# Substitutions in a nanobody against Cx9C motif-containing protein 4

The target is mitochondrial Cx9C motif-containing protein 4 from Pezizomycotina.

Target sequence: MGTSVEETVKQDPPCHSKACAIQDCIQKNGYNEAKCQDQIDALYACCELFYKRQGRDARTVSCPKPNLLDLRIKQRKEEKEKGNNGPLYHEPKRR

Starting nanobody, numbered sequentially along the chain: QVQLVESGGGSVQAGGSLRLSCAASGNPYIIDYMGWFRQGPGKEREGVASIDLSDAKTYYTDSVKGRFTISQDNAKNTIYLQMNSLKPEDTAMYFCAGQLPGHEPGLRPENFYYWGRGTQVTVSS

Every structure and binding effect described here is predicted by computation, and none is measured.

## Step 1: Y29->N + S54->E + Y113->L

The binder with Y29->N + S54->E + Y113->L ranks lower than the starting design, which remains the current lead. Two aromatic rings go at once: binder Y29 lies against target R72, and binder Y113 against target Q23, Q27 and Y31. The variant cannot be placed reliably on the target, so its new contacts are unknown.

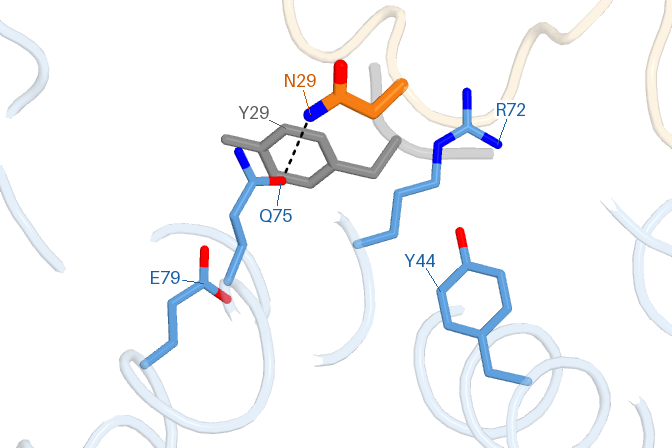
Y29->N near target Y44 and R72, with the old side chain gray, the new one orange and target residues blue. Here and below, any dashes link polar atoms that lie close in one sampled model; the text goes by what most predictions agree on, which may be fewer bonds.

## Step 2: Y29->N + S54->E + H103->K

Combining Y29->N + S54->E + H103->K gives a design that ranks far lower. Binder Y113 stays this time, but H103, which rests on target Q23, becomes a flexible, positively charged lysine. With the binding mode uncertain, the drop cannot be traced to one substitution.

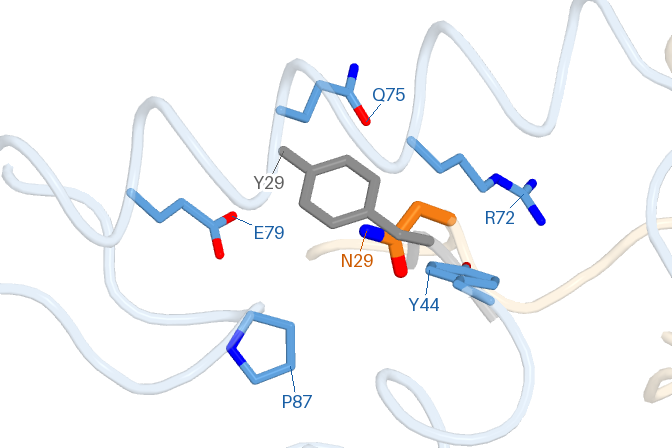
Y29->N with target Y44, R72, Q75, E79 and P87.

## Step 3: L53->P + G102->F + Y113->K

The L53->P + G102->F + Y113->K variant ranks far lower. In the current lead, binder G102 makes a main-chain hydrogen bond to the backbone of target V61, a close approach that a phenyl ring could obstruct. Proline also restricts the CDR2 backbone, and lysine replaces a packed ring with a charge. These are only possible causes, since no dependable complex emerges.

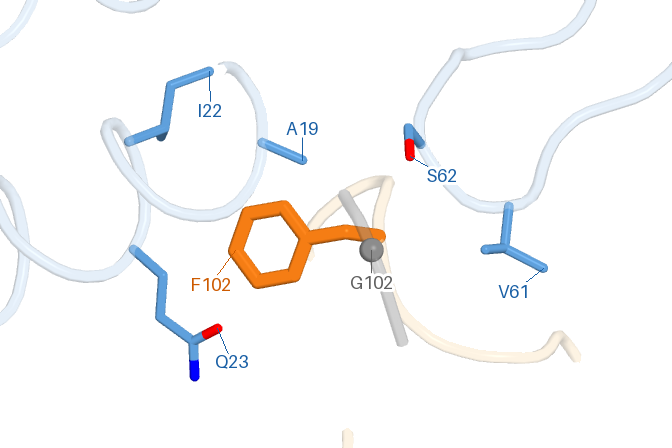
G102->F with target A19, I22, Q23, V61 and S62.

## Step 4: S54->E + H103->K

With just S54->E + H103->K, the design ranks far lower, so the pair is unfavorable here even with binder Y29 intact. Binder S54 sits against target K65 and L68 and hydrogen-bonds to the K65 backbone. Glutamate might seem a natural partner for that lysine, but the model is too uncertain to show any pairing.

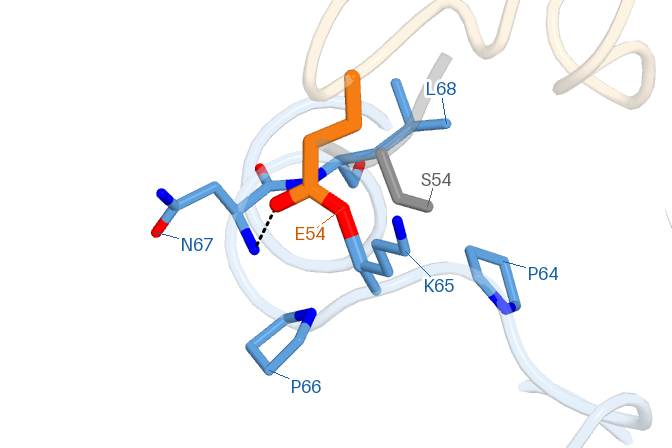
S54->E beside the target stretch from P64 to L68.

## Step 5: Y29->S + L100->R + Y114->I

Y29->S + L100->R + Y114->I ranks far lower than the current lead. All three original side chains provide packing: Y29 on target R72, L100 on target Q23 and I26, and Y114 on target Y31. Removing two rings and charging a hydrophobic position plausibly costs too much, though there is no trustworthy new interface to inspect.

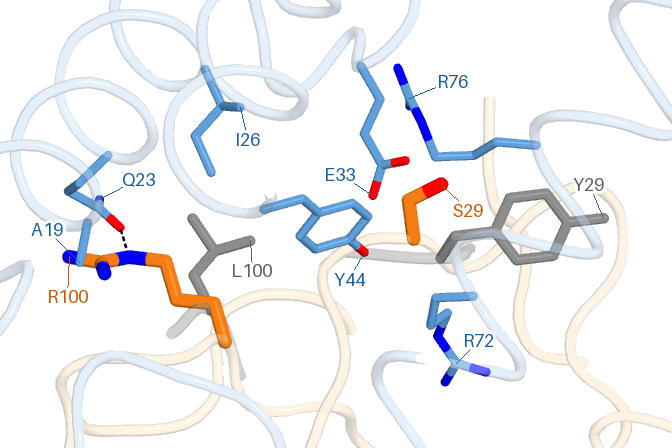
Y29->S and L100->R with target Q23, I26, Y44 and R72.

## Step 6: Y29->N + D32->L + Y113->L

The binder with Y29->N + D32->L + Y113->L ranks higher and becomes the current lead. Binder D32 only grazes target P64 and L68, whereas leucine settles against the proline ring. Binder N29 keeps the packing and backbone hydrogen bond to target R72 but gives up the bond to target Y44, and binder L113 covers the same three residues as the tyrosine. Binder P101 trades its hydrogen bond to target Q23 for contact with target S62.

A nonpolar side chain probably suits the proline better than a carboxylate does. However, this design differs from step 1 at both 32 and 54, so the effect of L32 is not isolated.

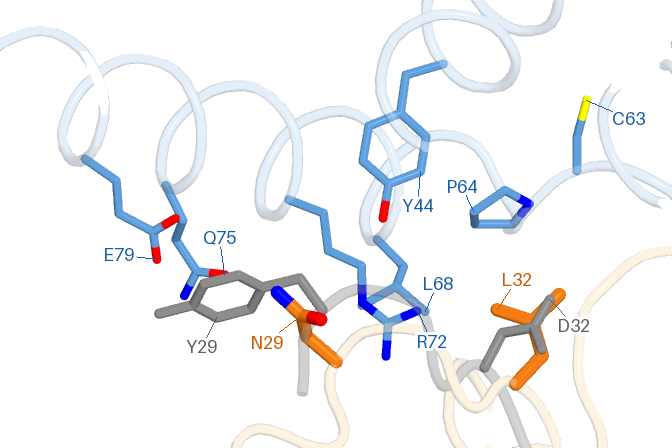
Y29->N and D32->L with target Y44, P64, L68 and R72.

## Step 7: N29->S + Y114->R

After N29->S + Y114->R, the design ranks far lower. Binder Y114 lies against target Y31 and E33 and hydrogen-bonds to the latter. Arginine could in principle pair with that glutamate, but it lacks the ring, while serine at 29 offers target R72 less surface. The prediction settles on no clear arrangement.

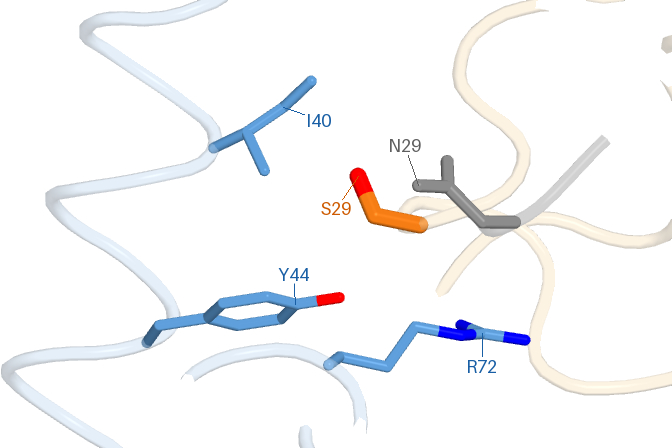
N29->S with target I40, Y44 and R72.

## Step 8: S54->F + A56->S + H103->K

S54->F + A56->S + H103->K ranks higher, and all three are carried forward. Binder F54 extends the contact with target K65 and L68 to include N67. Position 56 has no stable contact before or after, and binder K103 merely brushes target V61, where histidine hydrogen-bonds to target Q23. Elsewhere, binder L113 picks up target I26 and binder N27 reaches target L88. Broader packing may explain the gain, but the three substitutions cannot be separated.

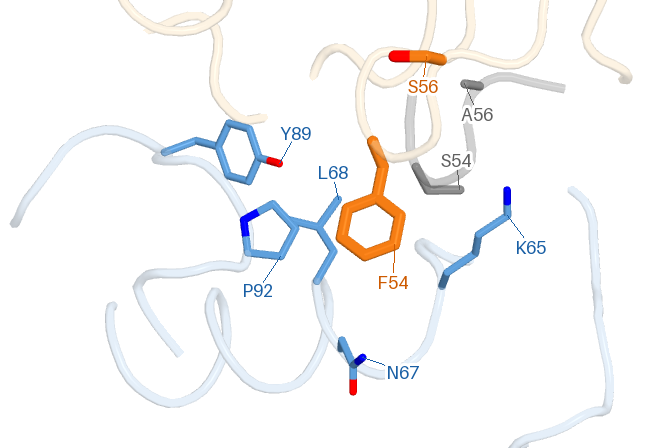
S54->F and A56->S with target K65, N67 and L68.

## Step 9: G102->V + L113->F

The pair G102->V + L113->F ranks far lower. Binder V102 touches target A19, C20 and Q23, and binder F113 adds target Q23 to the leucine's partners. Yet the glycine's backbone bond to target V61 disappears, and binder P101 leaves target L43. The likely lesson is that added contacts do not make up for unseating this part of CDR3.

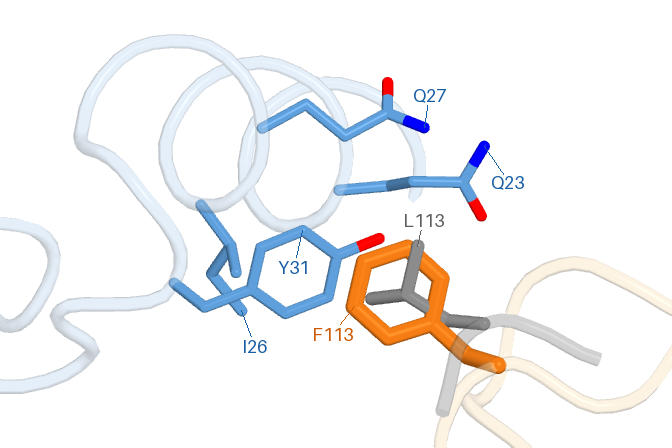
L113->F with target Q23, I26, Q27 and Y31.

## Step 10: L32->I + L53->R + G102->Y

With L32->I + L53->R + G102->Y, the binder ranks far lower. Isoleucine reshapes the side chain facing target P64, arginine adds charge at a position with no regular partner, and tyrosine puts a large ring where glycine bonds to target V61. Crowding at 102 would fit steps 3 and 9, although this variant's placement is unresolved.

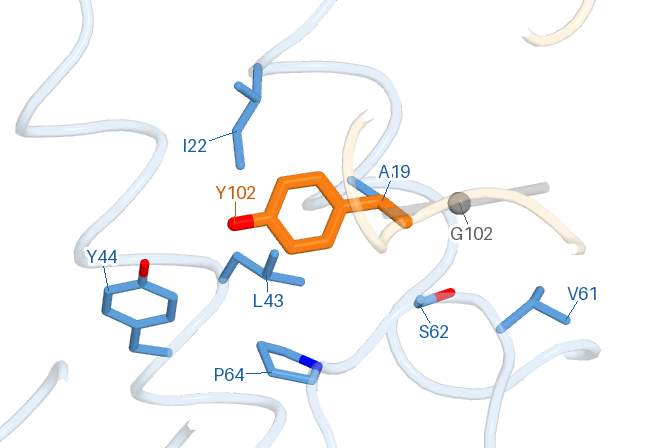
G102->Y, with the variant laid onto the earlier design's pose, near target A19, I22, L43 and V61.

## Step 11: N29->F + F54->N

Making N29->F + F54->N yields a design that ranks far lower. Binder F29 holds on to target R72 and also reaches Q75. Binder N54 hydrogen-bonds to the backbone of target K65 but no longer covers N67 or L68, and binder D52 loses its salt bridge to that lysine. The thinner CDR2 contact may outweigh what CDR1 adds.

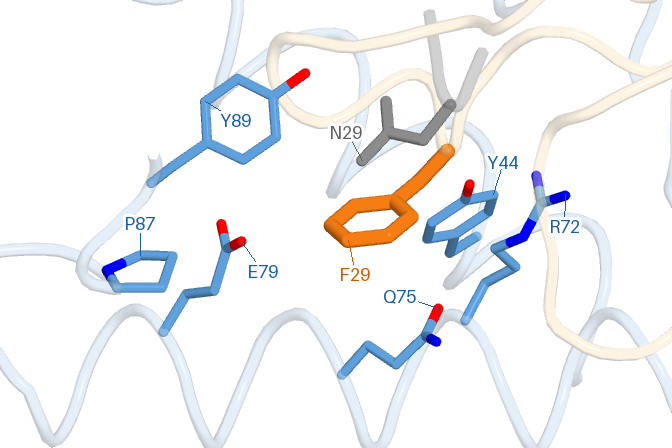
N29->F with target Y44, R72, Q75 and E79.

## Step 12: I30->L + G102->I + Y114->D

The I30->L + G102->I + Y114->D variant ranks far lower. Binder I30 has only glancing contact with target I40, Y44 and R72, and leucine is a conservative replacement. The other substitutions are harsher, putting a branched side chain on the glycine and an acid in place of the ring beside target E33. Crowding and charge repulsion are plausible, but no reliable structure confirms either.

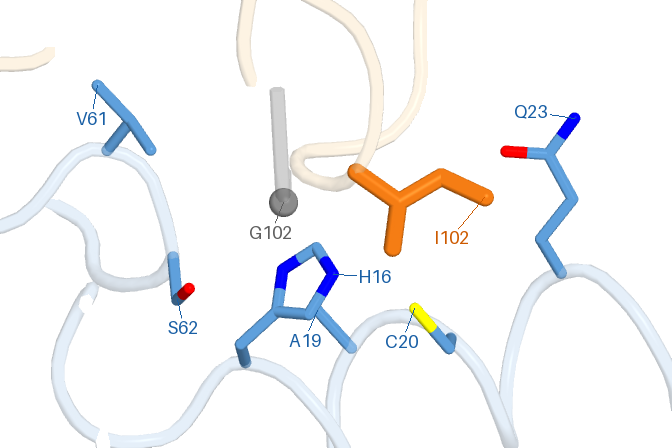
G102->I with target H16, A19, C20, Q23 and V61.

## Step 13: L32->D + F54->S + K103->Y

L32->D + F54->S + K103->Y, which restores two starting residues, ranks far lower. Binder D32 forms a salt bridge with target R72 in place of the packing on P64. Binder S54 bonds to the backbone of target K65 but loses N67, and binder Y103 leans on target Q23. Packing against target S62 and I26 also goes, suggesting that the new polar bonds are a poor exchange for the lost surface.

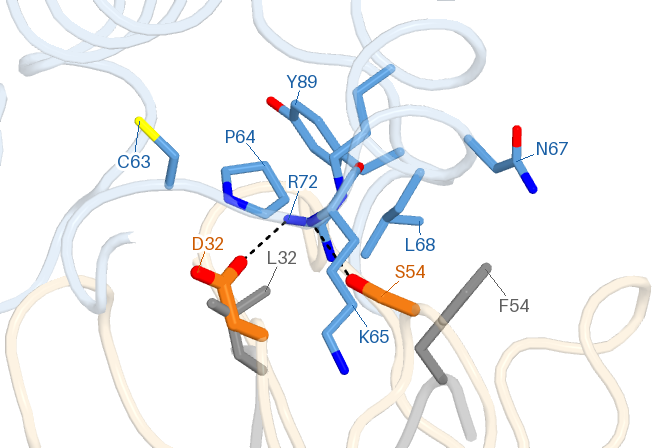
F54->S and L32->D with target P64, K65, N67, L68 and R72.

## Step 14: I30->L + F54->E

The pair I30->L + F54->E ranks higher and takes over as the current lead. Binder L30 rests against target I40, which isoleucine only skims. Binder E54 gives up target N67 but lies along P64, K65 and L68, engaging K65 through both a salt bridge and a hydrogen bond to its backbone. Glutamate seems well suited, with methylenes for packing and a carboxylate for the lysine.

Both substitutions appear earlier in lower-ranking designs, so a combination's result is no verdict on each member.

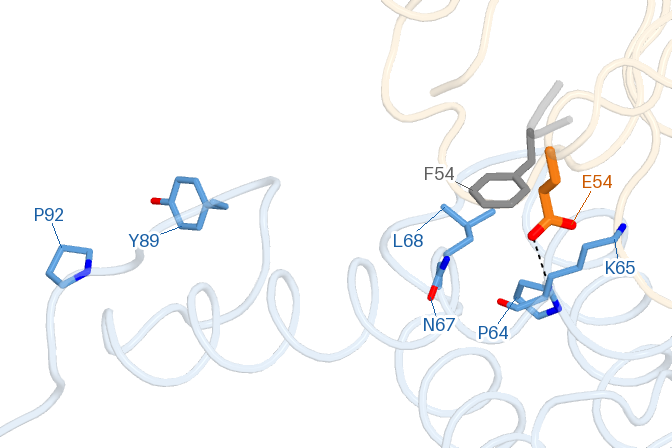
F54->E with target P64, K65, N67 and L68.

## Step 15: N29->Q + L32->V

With N29->Q + L32->V, the design ranks far lower. Binder N29 now both packs against target R72 and makes two hydrogen bonds to it, whereas the longer glutamine keeps only the backbone bond. Binder V32 still meets target P64, but binder E54 loses that proline and its salt bridge to target K65. Small changes in CDR1 side-chain length apparently carry over into CDR2.

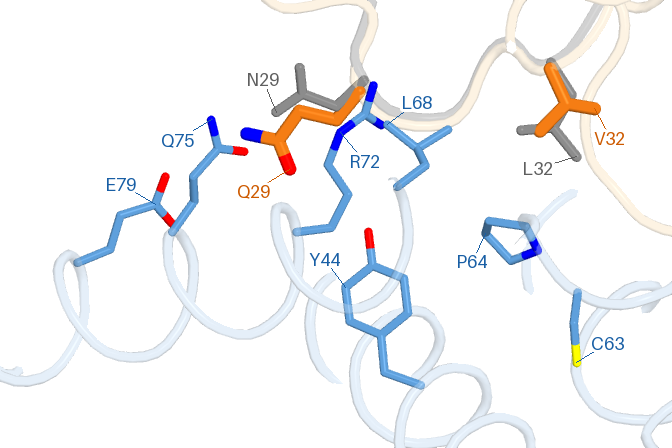
N29->Q and L32->V with target P64, L68 and R72.

## Step 16: N29->Y + L30->V + S56->G

The binder carrying N29->Y + L30->V + S56->G ranks far lower. Tyrosine stays against target R72 but lacks the asparagine's extra hydrogen bond. Valine still reaches target I40, and glycine at 56 remains without a partner, though it could loosen CDR2. Binder E54 again loses its contact with target P64 and its salt bridge, which may contribute to the drop.

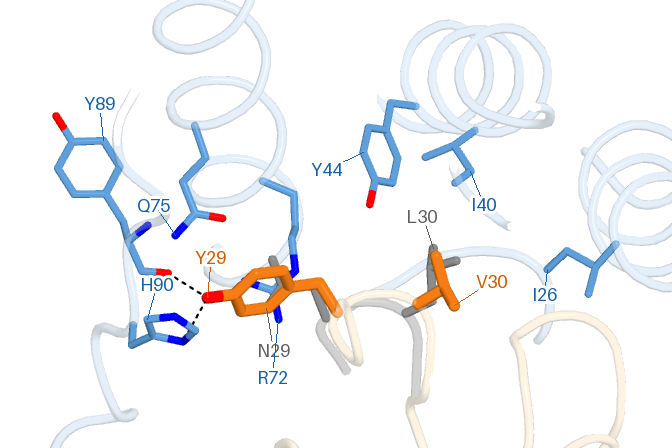
N29->Y and L30->V with target I26, I40, Y44 and R72.

## Step 17: P101->V + K103->M + L113->T

P101->V + K103->M + L113->T ranks far lower. Valine reproduces the proline's contacts with target Q23, L43 and S62, and methionine, like lysine, hardly engages the target. The clearest local change is binder T113, which keeps target Y31 but loses I26 and Q27, probably because it is shorter than leucine. The salt bridge from binder E54 also goes, as does the contact of binder E104 with target V61.

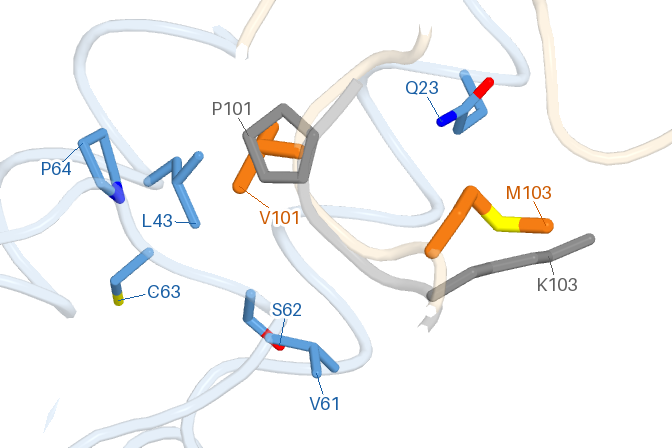
P101->V and K103->M with target Q23, L43, V61 and S62.

## Step 18: M34->R + E54->S + D55->T

After M34->R + E54->S + D55->T, the design ranks far lower. Two acids that pair with target K65 are removed, and binder D52 loses its salt bridge too. Serine keeps hydrogen bonds to the lysine, while threonine only brushes target R59. Lost charge pairing is a likely cause, although binder R34, without a lasting target contact, could also disturb the nanobody's core.

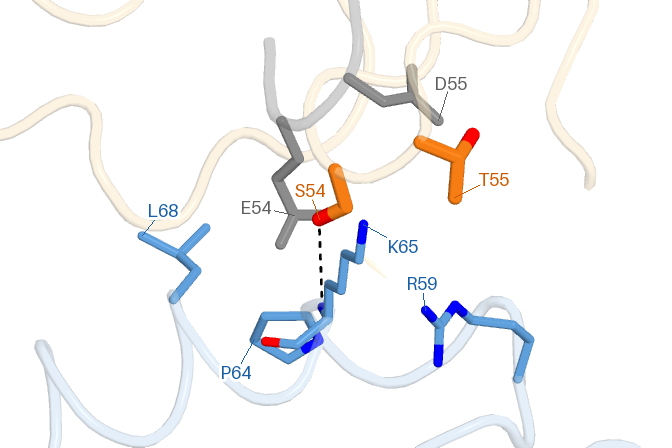
E54->S and D55->T with target R59, P64, K65 and L68.

## The resulting design

The best design comes from step 14 and ranks far higher than the start. It carries Y29->N + I30->L + D32->L + S54->E + A56->S + H103->K + Y113->L, and its interface is predicted with confidence.

Final sequence: QVQLVESGGGSVQAGGSLRLSCAASGNPNLILYMGWFRQGPGKEREGVASIDLEDSKTYYTDSVKGRFTISQDNAKNTIYLQMNSLKPEDTAMYFCAGQLPGKEPGLRPENFLYWGRGTQVTVSS

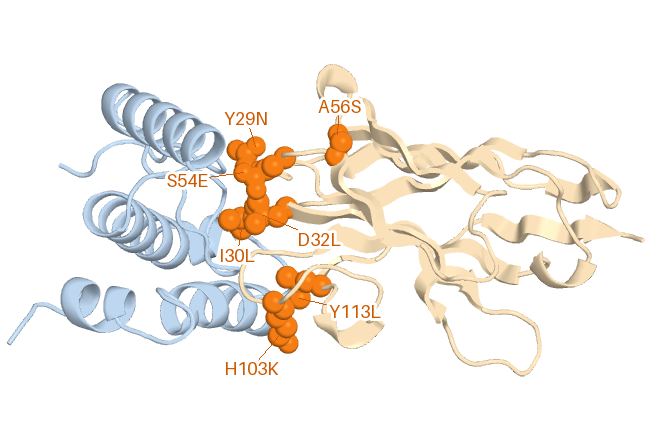
The whole final complex, with the target pale blue, the binder pale orange and side chains that differ from the start as orange spheres.

## What the predictions favor

Because every step changes several residues, preferences at single positions are inferences. In CDR2, the predictions favor binder D52, E54 and D55 as an acidic cluster around target K65, although E54 appears in a higher-ranking design only alongside the remodelled CDR1. There they favor a compact amide, N29, against target R72, and leucines at 30 and 32 against target I40 and P64.

In CDR3, binder L100 and P101 supply nonpolar packing against target Q23, L43 and S62, and G102 lets the backbone bond to target V61. Position 113 suits a leucine-sized hydrophobe spanning target I26, Q27 and Y31. Binder Y114 offers a ring and a hydrogen bond at target Y31 and E33, a patch also held by the binder's Q1 and V2. Binder positions 56 and 103 make little direct contact.

The predictions argue against adding a side chain at binder 102 or removing the ring at 114, since every such design ranks far lower. They also disfavor stripping the acids around target K65, shortening the leucines at binder 30, 32 and 113, and gaining new contacts at the expense of these anchors.